# An antibody Fv against a Bacillales FeS cluster biogenesis domain-containing protein

Let's begin with the surface our antibody covers: a short helical stretch, flanked by loops and parts of nearby strands. It belongs to an FeS cluster biogenesis domain-containing protein from Bacillales.

Here is the target: MQIIFSQAASDRIKPYLEDGEKKLKLLHDTEDCGCVVSGVPALQLINEPSVDDKLAHGESFDYYYEPRHEIYYEPQLKIDFDAKKSSFSLKSDSQIYTLHLRFLTKGSAQ

And here is our starting Fv: VH: QITLKESGPTLVKPTQTLTLTCTVSGFSLADNIINWIRQPPGKALEWLGVIYTGGDTDYNAAFMSRLTITKDNSKNQVVLTMNNMDPVDTATYYCARIAKGPGGGIGMYWGQGTLVTVSS VL: DIQMTQSPSSLSASVGDRVTITCKASQDVSRRLAWYQQKPGKAPKLLIYDATKRETGVPDRFSGSGYGTDFTFTISSLQPEDIATYFCQQLGKLPFTFGQGTKLEIK

In silico complex, binder last:
């Protein structure tokens, strides 16, 4: 799975990663959707990867993901940021996953 | 034409190690997720495990101690290794590709399967 | 593990009949439910994905419905070539699990 970040998305994320303490994760969040097995994608800042997290090397950023959630996503994903709406999007060439991709900066790992 | 084909021995003795190869064509293993499933004669299908695009695996807990799935993207091959075979492991073994449709829908496209008999 | 309970286990029907098969999941699987046709000695063939969507090339007489835990597969007008075993699979959570199957015969 490959994630391509637009320049706008990269500019919005980069300040959070510059201290070297935070790492970026693509989260498949089952808590907020009410669906045990469907889940909702989010970007998450994490301090340390868990045992289930795998590092991926992107062009703009390294990021973590859980391999078991890969089945729900296409091989190439694009993350963009709309400055007017202050909102991230997650898409592929063939579909829109969400126009309101959450960016979780406070580490709400529950 | 997209295909998956299982190959390997059709007869294995108890305690031996089974090695099956899934050879794919018409798609890239680097971009596709492959599962192994088996069907004992007259019984329900059993999911064995999965290998993801990056090479990580997950296994059914019932088989996890005996099971290894590996792949070679350049050879278009996914390999199932199952140790310590027993007559109850007699089944048709399938490899299957995760199919992704519009809207992120998922299913599986299956190989033809190969019958493996475990007998003295 | 999510258990898939499929009913009936076998079914006899006449050509032209409407056939209905159900699957119930022990936990919510959202729309992550597939239906397969398996003829004797053959690999399973994908018919329905995401509970309701027909795979390319699948005749219109095959349909699926449901969401969450209760799913239905329907053949609107049974044809002679539809003799097979039909089963559901949940793809929402590992390990992926299957219904035990419904053997469909024609009278």
């Amino acid at each position: 799975m490959q994630i391509i970040f637009s320049q706008a998305a990269s500019d919005r994320i980069k300040p959070y990663l510059e201290d070297g303490e935070k790492k970026l994760k693509l989260l498949h969040d089952t808590e907020d959707c009410g669906c045990v097995v469907s889940g909702v994608p989010a970007l998450q800042l994490i301090n340390e990867p868990s045992v289930d997290d795998k590092l991926a090397h992107g062009e703009s950023f390294d990021y973590y993901y859980e391999p078991r959630h890969e089945i729900y996503y296409e091989p190439q994903l694009k993350i963009d940021f709309d400055a007017k709406k202050s909102s991230f999007s997650l898409k592929s060439d063939s579909q829109i996953y969400t126009l309101h991709l959450r960016f979780l900066t406070k580490g709400s790992a529950q | 034409q997209i295909t998956l084909k299982e190959s390997g021995p059709t007869l294995v003795k108890p305690t031996q190690t089974l090695t099956l190869t899934c050879t794919v064509s018409g798609f890239s293993l680097a971009d596709n997720i492959i599962n192994w499933i088996r069907q004992p004669p007259g019984k329900a299908l059993e999911w064995l495990g999965v290998i993801y695009t990056g090479g990580d695996t997950d296994y059914n807990a019932a088989f996890m101690s005996r099971l290894t799935i590996t792949k070679d993207n350049s050879k278009n091959q996914v390999v199932l290794t199952m140790n310590n075979m027993d007559p109850v492991d007699t089944a048709t073994y399938y490899c299957a590709r995760i199919a992704k449709g519009p809207g992120g829908g998922i299913g599986m496209y299956w190989g033809q399967g190969t019958l493996v008999t475990v007998s003295s | 593990d999510i258990q898939m309970t499929q009913s009936p286990s076998s079914l006899s029907a006449s050509v032209g009949d409407r056939v209905t098969i159900t699957c119930k999941a022990s936990q919510d699987v959202s729309r992550r439910l597939a239906w397969y046709q398996q003829k004797p000695g053959k690999a399973p063939k994908l018919l329905i994905y995401d509970a309701t969507k027909r795979e390319t090339g699948v005749p219109d007489r095959f349909s699926g419905s449901g969401y969450g835990t209760d799913f239905t597969f329907t053949i609107s007008s049974l044809q002679p070539e539809d003799i097979a075993t039909y089963f559901c699979q949940q793809l929402g959570k590992l390990p992926f699990t299957f219904g035990q199957g419904t053997k469909l015969e024609i009278k």

Numbering runs sequentially along each chain. H: and L: mark the heavy and light chains, and unprefixed residues belong to the target. Every structure and binding change we discuss is computed, with nothing measured at the bench. Each design is made from the best so far, which we'll call the template.

## CDR-L1 and the heavy-chain loops

We start with L:R32Y, and predicted affinity improves over the starting template. L:Arg32 packs against Tyr72, and so does the new tyrosine, while H:Ile106 gains contact with Ile71. An aromatic ring probably suits Tyr72 better than a flexible, charged side chain does. We keep this mutation.

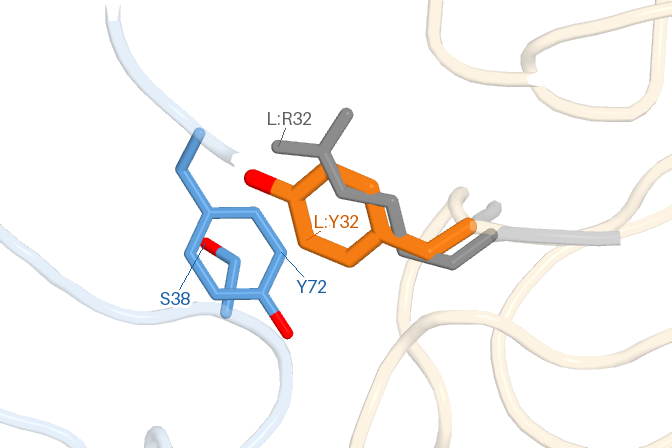
L:R32Y beside Ser38 and Tyr72, with the old side chain gray, the new one orange and target residues blue. Only one of the repeated predictions is pictured each time, with dashes for its possible hydrogen bonds; the text follows the consensus of the predictions, so the two can differ.

The design pairing H:G54A with H:G104L should bind more tightly than the template. The glycines only graze Lys54 and Gln95, respectively; now H:Ala54 rests against Lys54 and H:Leu104 against Tyr97. Both plausibly fill spare room, though we can't divide the credit. Both go forward.

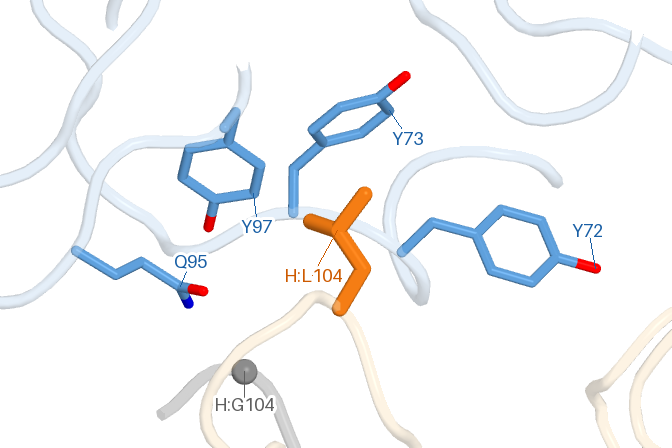
H:G104L among Tyr72, Tyr73, Gln95 and Tyr97.

With H:K100I, binding is predicted to be disfavored. The lysine hydrogen-bonds to the backbone of Glu70 and Tyr73. Isoleucine touches Ile71, Tyr73 and Glu74, but its side chain cannot donate such bonds, which likely matters. Elsewhere, H:Leu104 leaves Tyr97 and L:Lys93 gains a salt bridge to Glu31. The lysine stays.

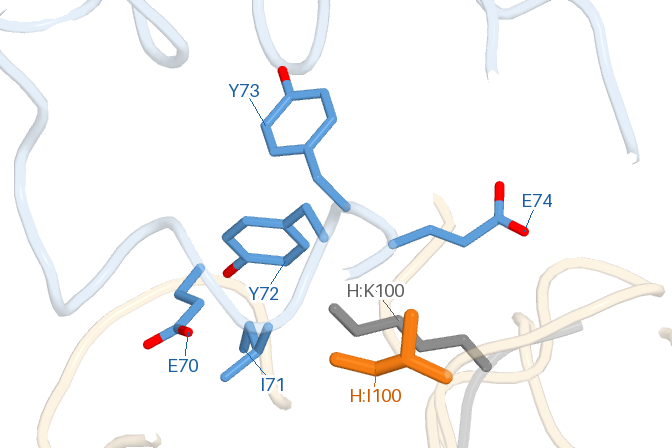
H:K100I alongside the target stretch from Glu70 to Glu74.

For L:Y32W, modelled affinity stays about level with the template. Either ring lies against Tyr72, suggesting that both supply the aromatic surface this spot favors. H:Lys100 adds contact with Glu74, without evident benefit. We keep tyrosine.

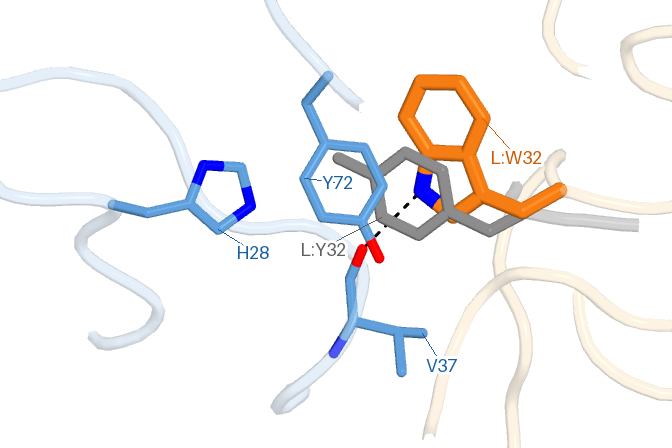
L:Y32W with His28, Val37 and Tyr72.

The H:T53S design should bind about as well as the template. Serine gives up threonine's packing on Glu70, but keeps the hydrogen bond and also bonds through its own backbone. The hydroxyl seems more relevant than the methyl. Our template is unchanged.

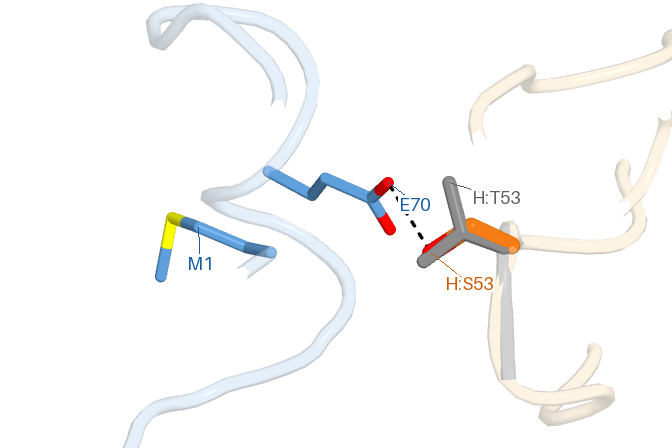
H:T53S next to Met1 and Glu70.

## The CDR-H3 tip and the light-chain edge

With H:P102E, the interaction is predicted to be favored. Glutamate, like proline, merely brushes Gln95. Around it, however, H:Gly101 gains a backbone hydrogen bond to Gln95, H:Lys100 bonds to the Ile71 backbone, and H:Leu104 reaches Tyr72. Perhaps glutamate lets the loop settle better. This becomes our template.

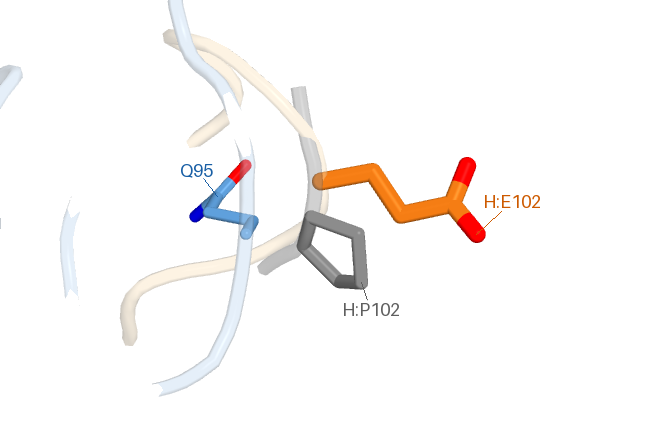
H:P102E near Gln95.

Take H:G101H together with L:V29P: predicted affinity falls below the template's. Histidine preserves the backbone bond to Gln95, but proline loses valine's contact with Val37. The H:Lys100 bond to Ile71 and the H:Leu104 contact with Tyr72 also disappear. Either mutation could be responsible, and we keep neither.

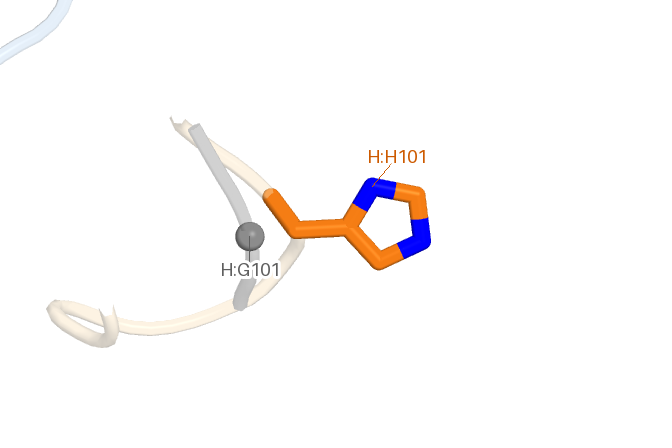
H:G101H, with no target residue near enough to draw.

## The target helix and the strand at Gln95

The H:Y52F design should bind far less tightly than the template. H:Tyr52 lies across Pro67, Arg68 and Ile71; phenylalanine loses Ile71. Hydrogen bonds from H:Thr53 to Met1 and H:Gly101 to Gln95 go too. The hydroxyl has no identified bonding partner, so the contacts only partly explain so large a drop.

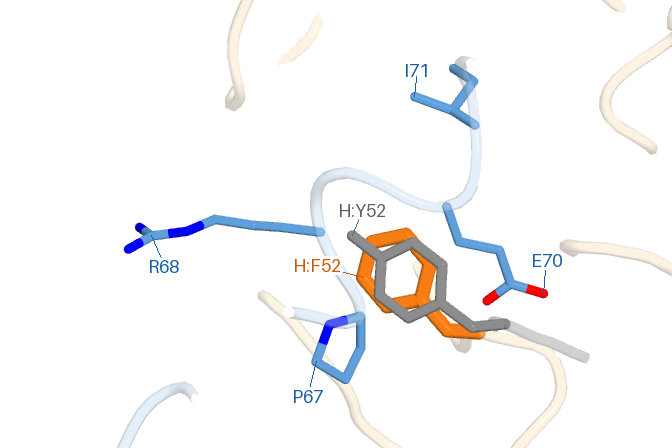
H:Y52F against Pro67, Arg68, Glu70 and Ile71.

Combine H:K100I with H:G103T, and we expect binding to be strongly disfavored. Isoleucine offers only packing where lysine bonds to the backbone of Glu70, Ile71 and Tyr73. H:Thr103 loses glycine's backbone bond to Gln95. The drop exceeds that for H:K100I alone, but the template has changed, so we can't simply blame threonine.

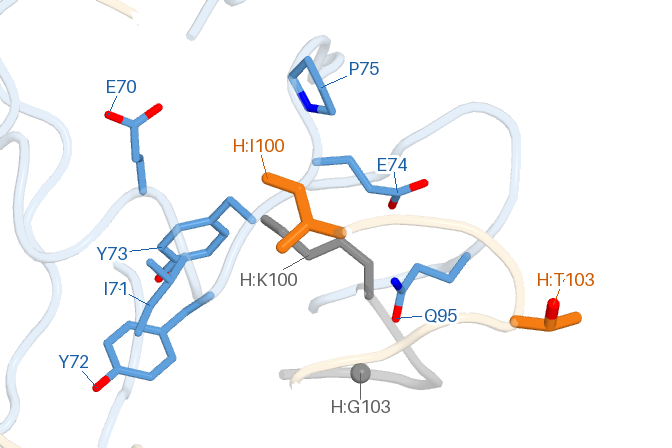
H:K100I and H:G103T with Gln95 and the stretch from Glu70 to Pro75.

For H:G103W, computed affinity drops far below the template's. The backbone bond to Gln95 survives, although H:Lys100 loses its bond to Ile71. That small change hardly explains the result; possibly the loop needs glycine's compactness or flexibility.

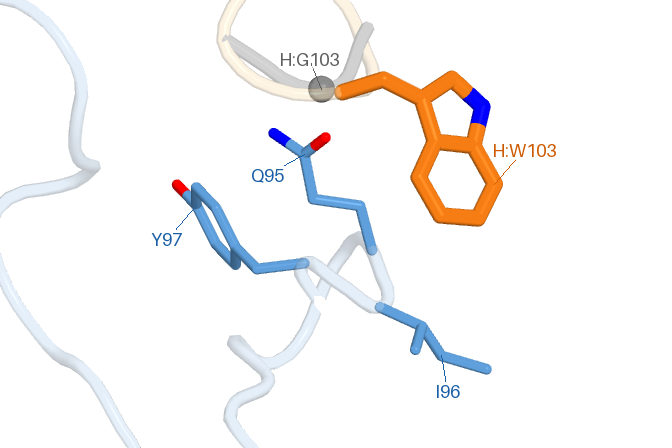
H:G103W beside Gln95, Ile96 and Tyr97.

The H:L104P design should bind much more weakly than the template. Leucine nestles among Tyr72, Tyr73 and Tyr97, whereas proline just skims Gln95 and Tyr97. H:Thr53 and H:Gly101 also lose their bonds to Met1 and Gln95, respectively. Proline probably both underfills this aromatic patch and constrains the loop.

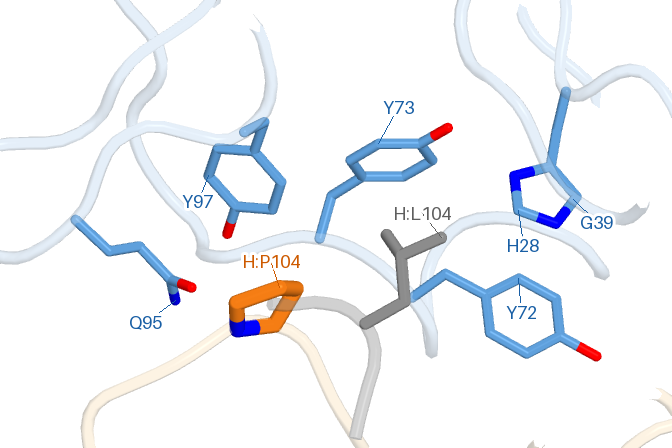
H:L104P with His28, Gly39, Tyr72, Tyr73, Gln95 and Tyr97.

Under H:E102M, the modelled interaction is disfavored. Glutamate scarcely meets the target, and methionine only grazes Ser94 and Gln95. Yet the H:Lys100 bond to Ile71 and the H:Gly101 bond to Gln95 vanish. So glutamate's benefit seems to go beyond removing proline, perhaps because a charged side chain suits this spot. The template stands.

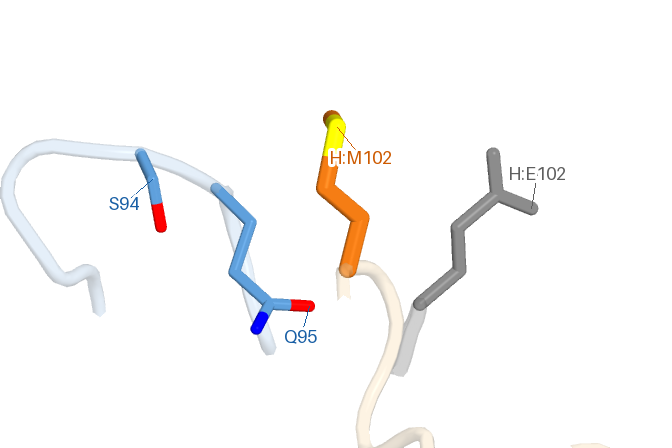
H:E102M near Ser94 and Gln95.

## CDR-H2 and the light-chain loops

For H:D56R with L:S30T, predicted affinity is sharply diminished. In the template, H:Asp56 forms a salt bridge with Lys54, and L:Ser30 hydrogen-bonds to Ser38. This design cannot be placed reliably on the target, so its contacts are unknown. Repulsion between arginine and Lys54 is plausible, but neither mutation is tested alone.

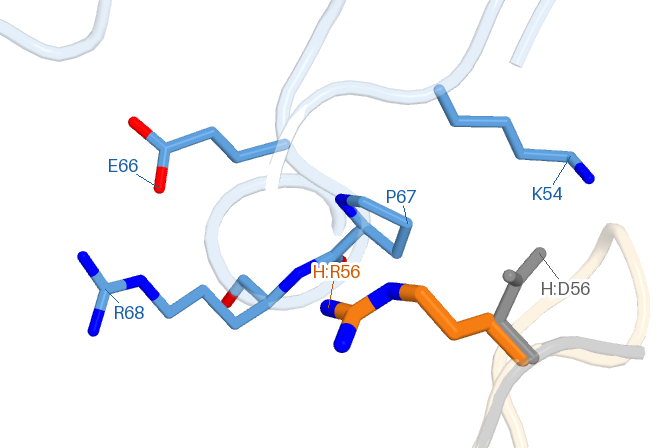
H:D56R laid onto the template's pose, with Lys54, Glu66, Pro67 and Arg68.

The H:Y52S design should bind far less tightly than the template. Again, no trustworthy arrangement of the complex emerges. Serine is presumably too short to cover Pro67, Arg68 and Ile71. Recall the phenylalanine: neither a ring nor a hydroxyl alone seems to replace tyrosine.

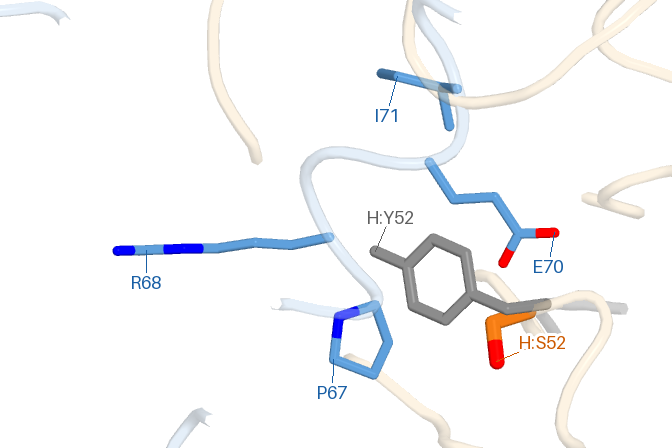
H:Y52S laid onto the template's pose, with Pro67, Arg68, Glu70 and Ile71.

With L:V29I and L:G92Y together, binding is predicted to be disfavored. L:Tyr92 keeps the backbone bond to Tyr72 and adds hydrogen bonds to Ser38 and the Thr30 backbone. But L:Ile29 loses Val37, H:Ala54 leaves Lys54, H:Leu104 leaves Tyr72, and H:Lys100 loses its Ile71 bond. The losses apparently outweigh the gains, whichever mutation causes them.

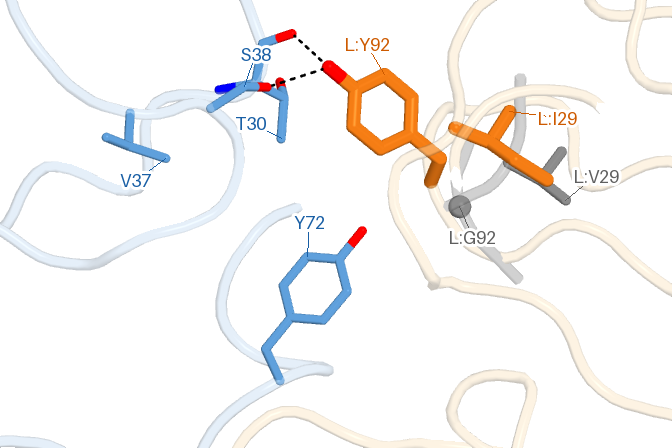
L:G92Y and L:V29I with Thr30, Val37, Ser38 and Tyr72.

For H:A54W, expected affinity lies far below the template's. Alanine contacts only Lys54; tryptophan also reaches Tyr65 and Pro67, while H:Asp56 loses its packing on Pro67. The bulky ring may crowd its neighbor. We keep alanine.

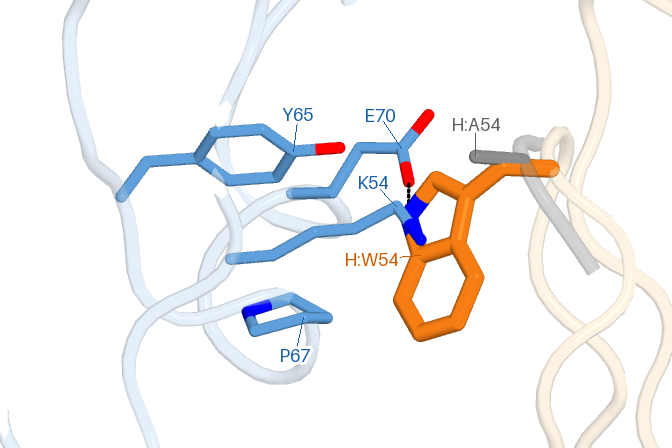
H:A54W among Lys54, Tyr65, Pro67 and Glu70.

## The whole interface

Our best design carries L:R32Y, H:G54A, H:G104L and H:P102E. It is predicted to bind far better than the start, with moderate confidence in the modelled interface.

Here is its sequence: VH: QITLKESGPTLVKPTQTLTLTCTVSGFSLADNIINWIRQPPGKALEWLGVIYTAGDTDYNAAFMSRLTITKDNSKNQVVLTMNNMDPVDTATYYCARIAKGEGLGIGMYWGQGTLVTVSS VL: DIQMTQSPSSLSASVGDRVTITCKASQDVSRYLAWYQQKPGKAPKLLIYDATKRETGVPDRFSGSGYGTDFTFTISSLQPEDIATYFCQQLGKLPFTFGQGTKLEIK

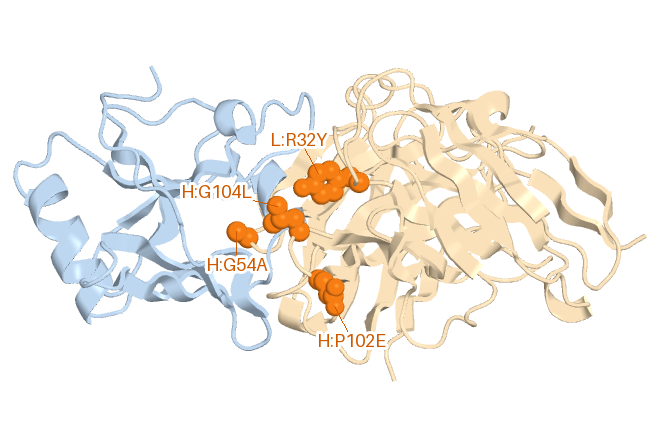
The final complex, with the target pale blue, the binder pale orange and side chains that differ from the start as orange spheres.

So what does this target want? The predictions favor a binder that surrounds its helix: tyrosine at H:52 over Pro67, Arg68 and Ile71, a small hydroxyl side chain at H:53 for Glu70, lysine at H:100 for the target backbone, and tyrosine or tryptophan at L:32 against Tyr72.

Beside Lys54, they favor a small residue at H:54 and probably aspartate at H:56. Along CDR-H3, they favor glutamate at H:102, glycine at H:103, and leucine at H:104 among the target's tyrosines.

They argue against bulk at H:54 or H:103, proline at H:104, and trading the lysine's hydrogen bonds for hydrophobic packing. In these models, extra contacts are no bargain when they disturb those already in place.